The binder covers a surface made mostly of loops on a putative nitroreductase, a TM1586 domain-containing protein from Bacillota. This surface offers exposed methionine and phenylalanine side chains, a leucine-bearing helix and a cluster of arginines.

The target sequence, possibly one domain of the protein: MNNYEAIFARKSVRHYLMEELPAETLDQIEIYSREVLSLFGGMETECRVISRSDRAVGASGMFSVTAPYYLALYSEPHDKSLMNAGFIMEQIALYMCTIGLGTCFIGRNILKKSWQVHRDKEFAVLLAFGKSRDSHVRKPIEARRMGMDELCVYKEVPRQWMKQLLEAARMAPSSMNSQPWRFVVYDNRIHIFSKKRGSDELNRLEELNFGIMFANMMVVAEELWLDVDLIRLDELSQKNFPNNQYVLSAILRP

The starting design, a 65-residue minibinder: VLDIDDPNVTMDAVIAEIRRLAADEALRDALNPFLLPVFEKYLNSDDPDAREQAKEIYGSVPDDG

Computed backbone of the complex, before any changes:
């Protein structure tokens, strides 16, 4: 299994075996975390492996996930730090899936305050991981995702590579499985919008979801050997859309 | 599943329903469809305590996909 195949196989694992992982496995994860591509260049990030013995994750709440390990991503302060963090962490979660590990994105409020700053970087996203008690994978049909017709407005007939990018985007995890992304599809580009939320705090947290979804798109682009750029078009970013917010465009370079 | 549009439903009842649905794996499929309308209603509530509770719950929700 590679990262592309993991897009369609991974699930949120909530029940873990509490056994320790081999040191070699943890080393491979840390090496991969330093090598994974970021969405935005020039933004410094660092991952930190946390074990249960560190007691860095709070006591049980209504959404607690008890795992043998957590991976915390820290980022320098930046307006796009959460989108970049989601982009990085999804690639790491897909990699963990390829080596037989279960993963689950954890609510940011679960990490204890004393752990929310590291080396002048701010905490951005938390991932639970370990060996799953059950299967760490599922069939793609078991993912409860919206249909493509609900997510997309087709202005032109999509090419096959766009269909493959959009299917990977559709499979992306999101908070509450909210699937906040909407796509306007042309034959050489996709304009990506977010459903608007009622507060700036929630809109900032939506950037994490979009980073995760963009990682899925770009894993597919790499698999297909496509030069796809994720860029912000000035023309669209100046428009006000009543129910949606323009995020980025996916554009195939010739 | 609790009807959040019933004028007799309180935020405390909503939180109790979220806790009930979250505690049982068999009820997980009902949790996420319940959470989204809760947040859309209460994140815009005129009651500042209900807004703060909704924000706190939202920030603790894991991905369920």
């Amino acid at each position: 299994m590679n990262n592309y195949e993991a897009i369609f196989a991974r699930k949120s694992v909530r029940h873990y075996l509490m056994e320790e992982l081999p040191a070699e496995t943890l080393d491979q994860i840390e090496i991969y975390s330093r090598e994974v591509l970021s969405l935005f260049g020039g933004m410094e990030t660092e991952c930190r492996v946390i074990s249960r013995s560190d007691r860095a994750v709070g006591a049980s709440g209504m959404f607690s996930v008890t795992a043998p390990y957590y991976l915390a991503l820290y980022s320098e302060p930046h307006d796009k730090s959460l989108m970049n963090a989601g982009f990085i962490m999804e690639q790491i979660a897909l990699y963990m899936c390829t080596i037989g590990l279960g993963t689950c994105f954890i609510g940011r409020n679960i990490l204890k305050k004393s752990w929310q700053v590291h080396r002048d970087k701010e905490f951005a996203v938390l991932l639970a991981f370990g060996k799953s008690r059950d299967s760490h994978v599922r069939k793609p049909i078991e993912a409860r995702r919206m249909g493509m017709d609900e997510l997309c407005v087709y202005k032109e007939v999509p090419r096959q590579w766009m269909k493959q990018l959009l299917e990977a985007a559709r499979m992306a995890p999101s908070s509450m499985n909210s699937q906040p992304w909407r796509f306007v599809v042309y034959d050489n580009r996709i304009h990506i919008f977010s459903k608007k939320r009622g507060s700036d705090e929630l809109n900032r947290l939506e950037e994490l979801n979009f980073g995760i979804m963009f990682a899925n798109m770009m894993v597919v682009a790499e698999e297909l050997w496509l030069d796809v750029d994720l860029i912000r078009l000035d023309e669209l970013s100046q428009k006000n859309f009543p129910n949606n917010q323009y995020v980025l465009s996916a554009i195939l370079r010739p | 599943v609790l009807d959040i549009d019933d004028p007799n439903v309180t935020m405390d009842a909503v939180i109790a329903e979220i806790r009930r649905l979250a505690a049982d794996e068999a009820l997980r499929d009902a949790l996420n469809p319940f959470l989204l309308p809760v947040f859309e209603k209460y994140l815009n509530s005129d009651d500042p305590d209900a807004r703060e509770q909704a924000k706190e719950i939202y920030g603790s929700v894991p991905d369920d996909g």

The binder's first helix rests on target Met62 and Phe63, its second and third reach target Met176 and Leu202, and its C-terminal tail runs toward the arginines. All structures and outcomes here are computed rather than measured, with each variant's effect inferred from how a model rates the predicted interface. Every variant is made from the best design so far, the parent, and its swaps carry forward only if it comes out ahead.

## Variant 1: positions 58 and 62

The swaps are Tyr58 to Trp in helix 3 and Pro62 to Tyr in the tail. Tyr58 lies against target Met176, Leu202 and Leu205, and Pro62 against target Phe63. Predicted binding is reduced, and the model cannot place the binder reliably. Either larger ring may crowd the interface.

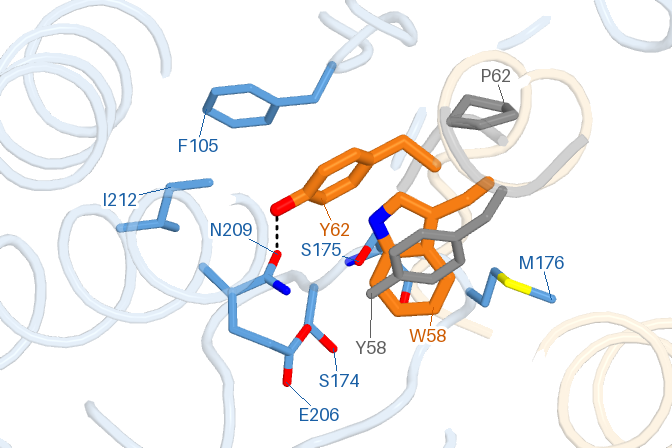
Tyr58 to Trp and Pro62 to Tyr, with old side chains gray, new ones orange and target residues, including Phe105 and Met176, blue. Each close-up shows one of several predicted models, with close polar atoms joined by dashes; the text goes by what most predictions agree on, which may be fewer bonds.

## Variant 2: positions 22, 64 and 65

Ala22 to Gly in helix 1 accompanies Asp64 to Gly and Gly65 to Gln in the tail. Ala22 touches target Phe63, Asp64 forms a salt bridge with target Arg14, and the Gly65 backbone hydrogen-bonds to target Arg138 and Arg145. The variant comes out behind in the prediction. Its placement is uncertain, but losing an acid beside arginines and loosening a helix with glycine are both plausible costs.

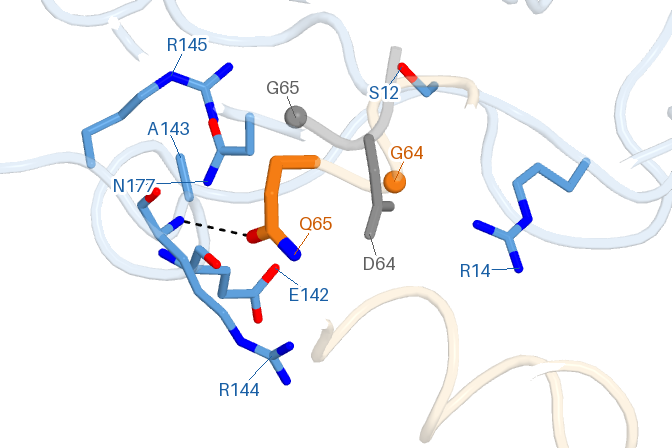
Asp64 to Gly and Gly65 to Gln, with target Ser12, Arg14, Arg144 and Arg145.

## Variant 3: position 58

Tyr58 to Leu removes the ring that meets target Met176, Leu202 and Leu205. Predicted binding is greatly improved, and this becomes the parent. Leu58 sits against target Glu201, Leu202 and Leu205, while binder Leu36 gains target Leu202 and binder Leu43 gains target Ser199 and Glu201. The smaller side chain probably lets helices 2 and 3 settle together onto this patch, consistent with the setback when tryptophan is present.

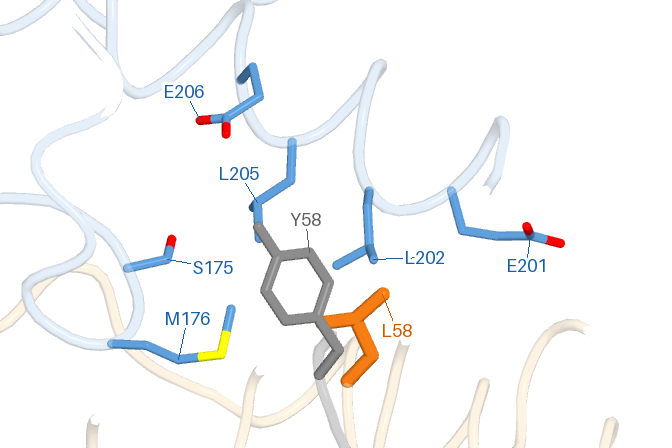
Tyr58 to Leu, with target Met176, Glu201, Leu202 and Leu205.

## Variant 4: positions 19, 35 and 63

This variant combines Arg19 to Pro in helix 1, Leu35 to Ser in helix 2 and Asp63 to Ser in the tail. Arg19 touches target Met62 and Leu35 target Met176; Asp63 contacts target Phe105 and Ile212 and hydrogen-bonds to target Ser175. A much weaker binder is expected, and no dependable arrangement emerges. Proline could break the helix, and both serines offer less surface, so the blame cannot be assigned.

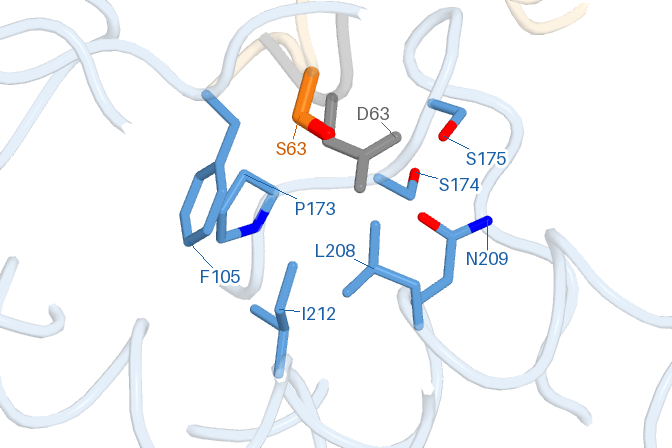
Asp63 to Ser, with target Phe105, Ser175 and Ile212.

## Variant 5: positions 28 and 63

Arg28 to Tyr removes a positive charge in helix 2 near target Arg14, and Asp63 to Phe replaces the acid beside target Phe105, Ser175 and Ile212. The pair comes out ahead in the prediction, and both swaps are kept.

Tyr28 leans on target Arg14. The binder's new Phe63 nestles among target Phe105, Ser174, Ser175, Leu205, Leu208 and Ile212, with its backbone hydrogen-bonded to target Arg14 and Phe105. This largely hydrophobic pocket seems to suit a ring better than a carboxylate, although neither swap is tested alone.

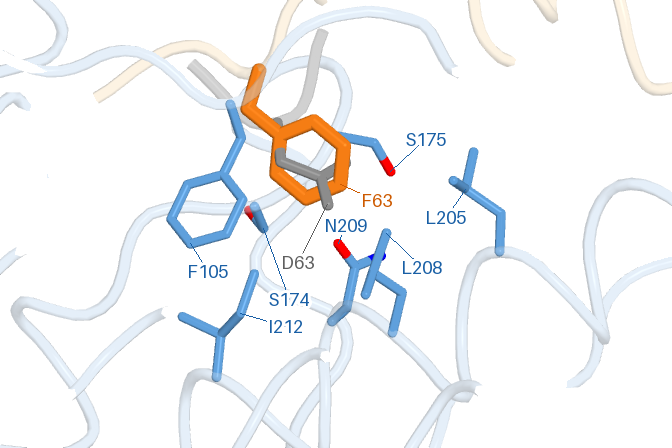
Asp63 to Phe, with target Phe105, Leu205, Leu208 and Ile212.

## Variant 6: positions 18 and 32

Ile18 to Trp alters a helix 1 contact with target Met62 and Phe63, and Asn32 to Met a helix 2 contact with target Met176. Predicted binding is sharply reduced. Met32 keeps its partner, but Trp18 trades target Met62 for Met176. Binder Leu35 loses that same Met176, and binder Asp29 loses its salt bridge to target Arg144. The added bulk may push helix 2 out of position.

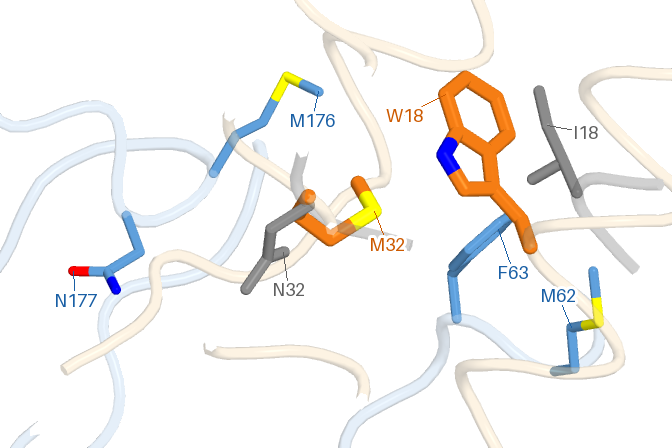
Ile18 to Trp and Asn32 to Met, with target Met62, Phe63, Met176 and Asn177.

## Variant 7: positions 25, 40 and 56

Three glutamates change: Glu25 to Asp, Glu40 to Asp and Glu56 to Ala. In helix 2, Glu25 touches target Arg14 and hydrogen-bonds to target His15, while Glu40 touches target Leu202 and bonds to the target's Gly198 backbone. Glu56, in helix 3, only grazes target Asn109.

The result is expected to be a weaker binder. Asp25 still holds His15 and Ala56 still grazes Asn109, but Asp40 loses its hydrogen bond and most of its contact with Leu202. The shorter acid may simply lack the reach.

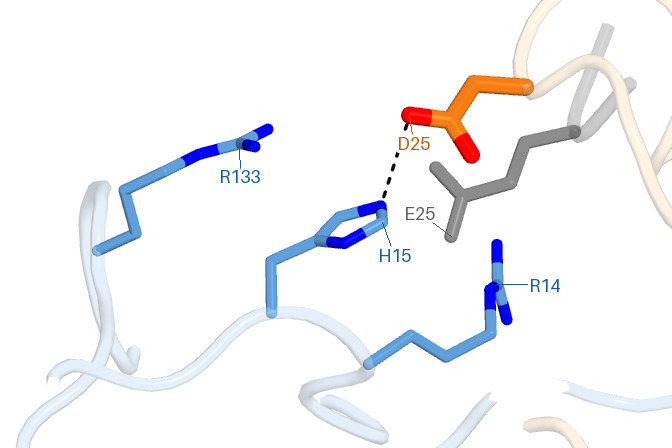
Glu25 to Asp, with target Arg14, His15 and Arg133.

## Variant 8: positions 28 and 35

Tyr28 to Val and Leu35 to Tyr replace helix 2 residues resting on target Arg14 and Met176, respectively. In the prediction, this variant falls far behind. Neither new side chain keeps a consistent contact, and binder Asp29, Leu36 and Phe39 each lose one. Tyrosine may fit poorly beside the methionine, or valine may weaken the helix.

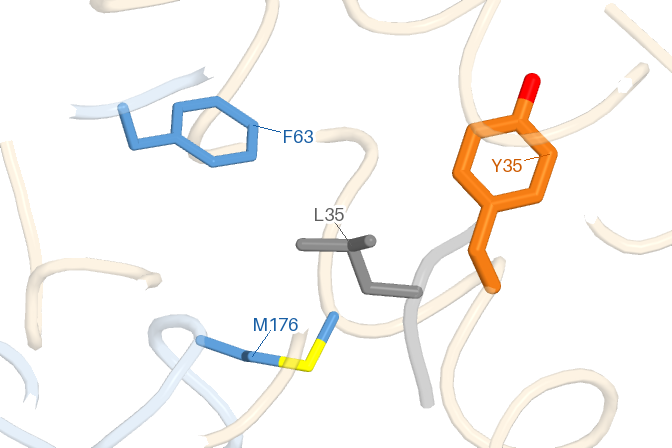
Leu35 to Tyr, with target Phe63 and Met176.

## Variant 9: position 60

Ser60 to Lys lengthens a helix 3 residue that brushes the target's own Ser60, Phe63, Gly107 and Ile110. Predicted binding is essentially unchanged, so the parent stays. Lys60 lies along target Ile110 and binder Glu40 picks up target Arg197, but the extra contact brings no evident benefit.

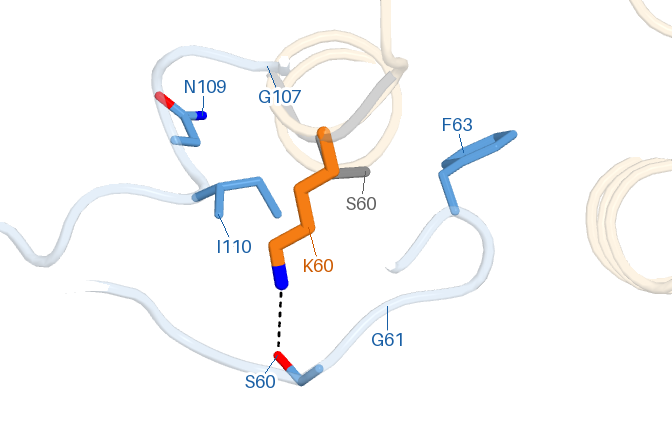
Ser60 to Lys, with target Phe63, Gly107, Asn109 and Ile110.

## Variant 10: positions 18, 19 and 43

Here the swaps are Ile18 to Val, Arg19 to Met and Leu43 to Ile. Ile18 touches target Met62 and Phe63, Arg19 shares Met62, and Leu43 in helix 2 spans target Ser199, Glu201 and Leu202. Predicted binding is greatly reduced. Met19 keeps Met62, but Val18 loses it and Ile43 retains only Ser199. Side-chain shape appears to matter at 18, 43 or both, even when hydrophobicity is preserved.

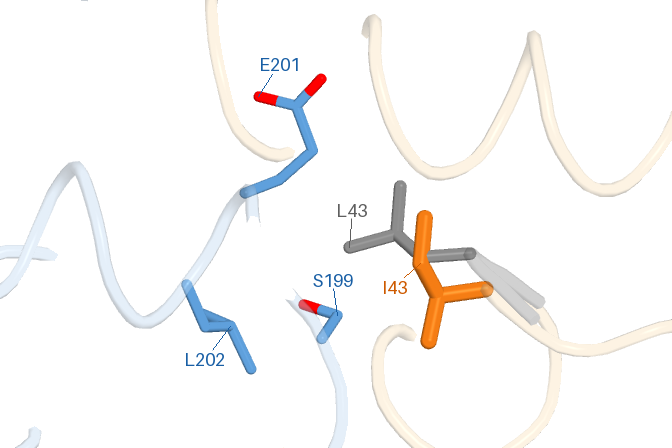
Leu43 to Ile, with target Ser199, Glu201 and Leu202.

## Variant 11: position 19

Arg19 to Glu reverses the charge of a side chain lying on target Met62. The prediction puts it about level with the parent, and it is not kept. Glu19 makes the same contact, suggesting that charge matters little here.

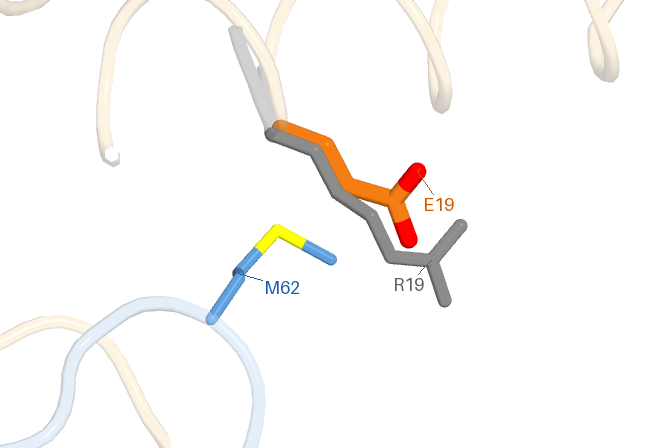
Arg19 to Glu, with target Met62.

## Variant 12: position 57

Ile57 to Met changes a helix 3 residue that meets target Met62 and Phe63. Predicted binding stays about the same, and isoleucine remains. Met57 holds only target Phe63, which binder Leu35 now also touches, and binder Leu58 gains target Leu205. Small adjustments seem able to accommodate a flexible hydrophobic replacement.

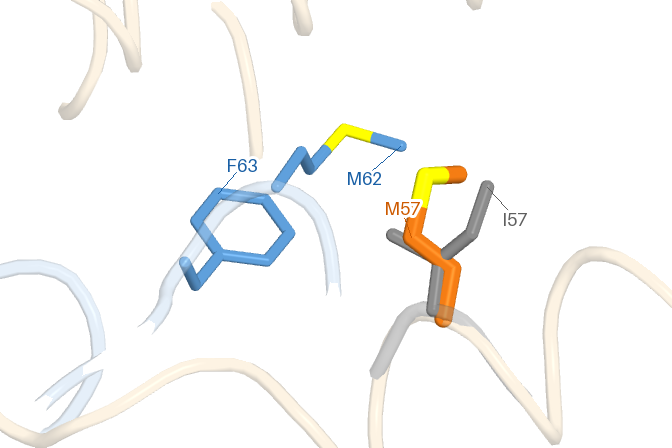
Ile57 to Met, with target Met62 and Phe63.

## Variant 13: positions 43 and 65

Leu43 to Lys is paired with Gly65 to Glu. Leu43 covers target Ser199, Glu201 and Leu202, and the Gly65 backbone bonds to target Arg10, Ser12, Arg138 and Arg145. This is expected to be a far weaker binder. Lys43 merely skims target Gly198, Glu65 loses the bonds to Arg10 and Ser12, and binder Leu36 and Phe39 come off target Met176. Neither new charge finds a salt bridge, so there is probably little to offset these losses.

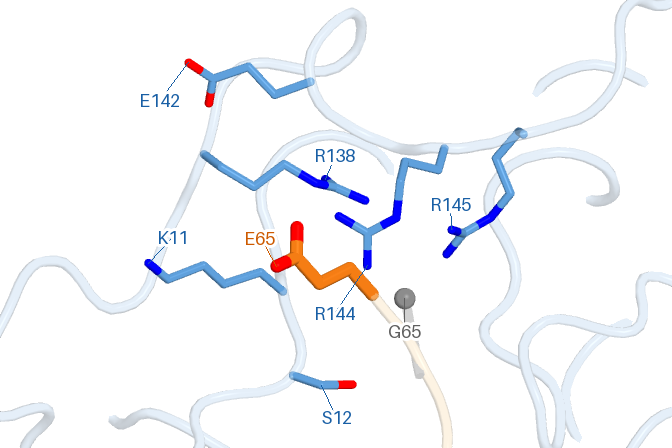
Gly65 to Glu, with target Ser12, Arg138 and Arg145.

## Variant 14: positions 13, 28 and 60

Ala13 to Glu in helix 1 joins Tyr28 to Arg and Ser60 to Lys. Ala13 has no lasting target contact, Tyr28 rests on target Arg14, and binder Ser60 makes only glancing contacts. Predicted binding is improved, and all three swaps enter the parent.

Glu13 still has no regular partner, Arg28 touches target Arg14 despite their like charges, and Lys60 meets target Ile110. The contacts do not explain the gain. Lys60 alone is neutral in variant 9, which points to the other swaps or to the combination. The return to arginine also suggests that Tyr28 is dispensable.

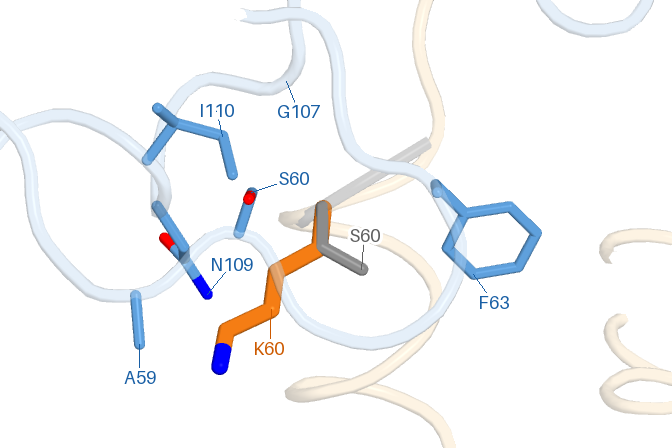
Ser60 to Lys, with target Ala59, Phe63, Asn109 and Ile110.

## Variant 15: positions 59 and 63

Gly59 to Gln changes a helix 3 residue whose backbone pairs with target Arg108 and Asn109. Binder Phe63 to Thr takes the ring out of the pocket beside target Phe105. The variant comes out behind in the prediction. Gln59 preserves the backbone bonds and adds a hydrogen bond to Asn109, whereas Thr63 no longer reaches target Ser175, Leu205 or Leu208. An underfilled pocket is the likelier cause, though the swaps are not separated.

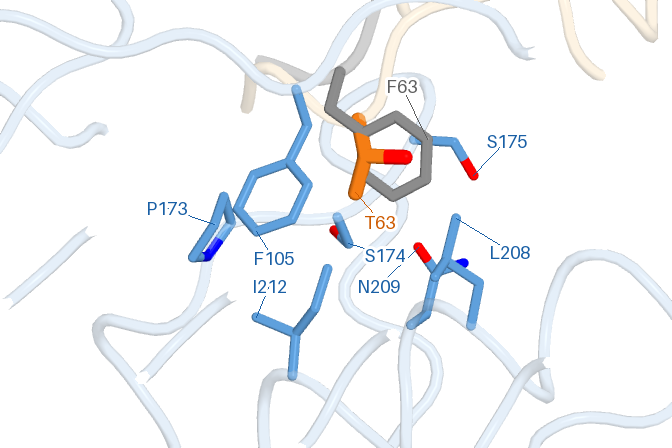
Binder Phe63 to Thr, with target Phe105, Ser174, Leu208 and Ile212.

## Variant 16: position 19

Arg19 to Gly removes the side chain resting on target Met62. Predicted binding is about unchanged, and the parent keeps arginine. Gly19 scarcely reaches the methionine, so this contact appears to contribute little.

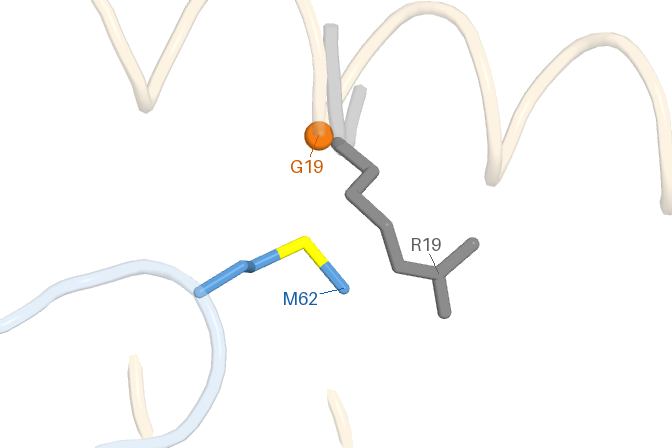
Arg19 to Gly, with target Met62.

## Variant 17: positions 19 and 43

Arg19 to Asp, beside target Met62, comes with Leu43 to Ile, over target Ser199, Glu201 and Leu202. Together they reduce predicted binding. Asp19 only brushes Met62, and Ile43 holds just Glu201. Since position 19 tolerates glutamate and glycine, suspicion falls on isoleucine, whose branch near the backbone may keep it from spanning the patch, as in variant 10.

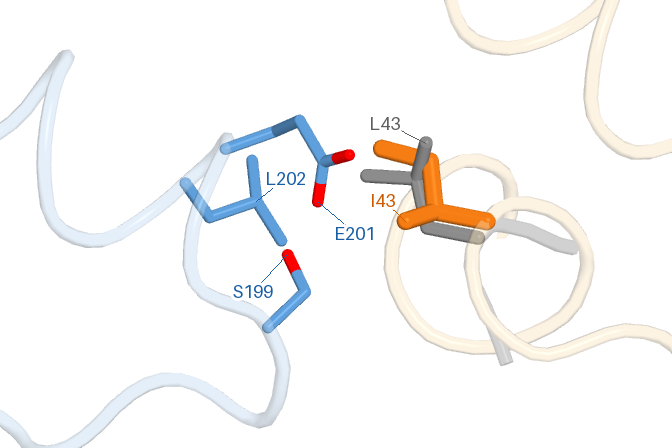
Leu43 to Ile, with target Ser199, Glu201 and Leu202.

## Variant 18: positions 25 and 57

Glu25 to Gln neutralizes a residue now only lightly touching target His15, and Ile57 to Tyr enlarges one lying on target Phe63. The prediction places this variant far behind. Gln25 has no stable contact, and although Tyr57 reaches target Met62 and Phe63, binder Ala22 loses the latter. A rigid ring may crowd a site that accepts methionine, but the lost charge could also matter.

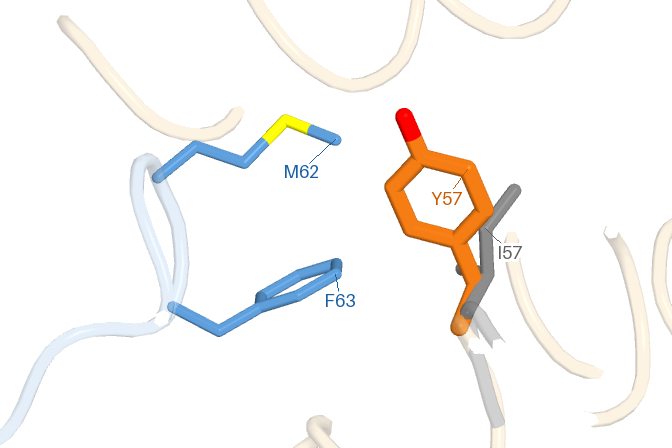
Ile57 to Tyr, with target Met62 and Phe63.

## What the target wants

The best design is variant 14, expected to be a far stronger binder than the start and modelled with a confident interface. Its net swaps are Ala13 to Glu, Tyr58 to Leu, Ser60 to Lys and Asp63 to Phe.

Its sequence: VLDIDDPNVTMDEVIAEIRRLAADEALRDALNPFLLPVFEKYLNSDDPDAREQAKEILGKVPFDG

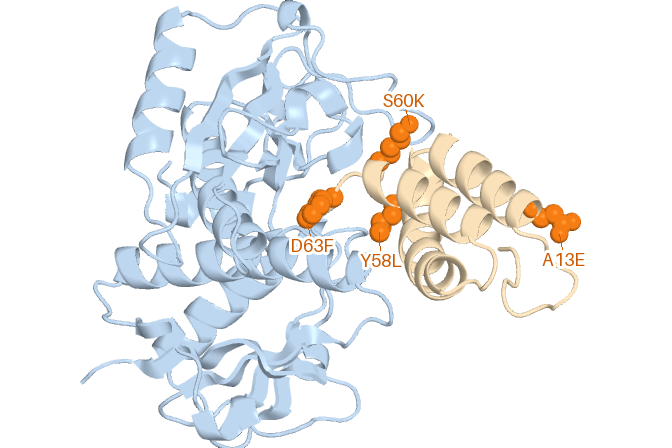
The whole final complex, with the target pale blue, the binder pale orange and side chains that differ from the start as orange spheres.

The predictions favor closely fitted hydrophobic side chains around target Leu202. Leucine at binder position 58 has the clearest support, as the only single swap to improve predicted binding. Binder Leu43 covers the neighboring surface, and Leu35, Leu36 and Phe39 gather around target Met176. Against target Phe63, the favored binder residues are of moderate size: isoleucine at 18, and isoleucine or methionine at 57.

In the tail, the predictions favor phenylalanine at 63 for the pocket lined by target Phe105, Leu205, Leu208 and Ile212, followed by aspartate at 64 and glycine at 65 among the arginines. The modelled interface also includes salt bridges from binder Asp29 to target Arg144 and from binder Lys55 to target Glu201, and a hydrogen bond from binder Glu40 to the target's Gly198 backbone. Binder positions 19 and 60 allow more freedom.

The predictions argue against large aromatics at 18, 35, 57 and 58, isoleucine or lysine at 43, and small polar residues at 63. Most of these cautions come from variants with several swaps, so they are less certain than the preference for leucine at 58.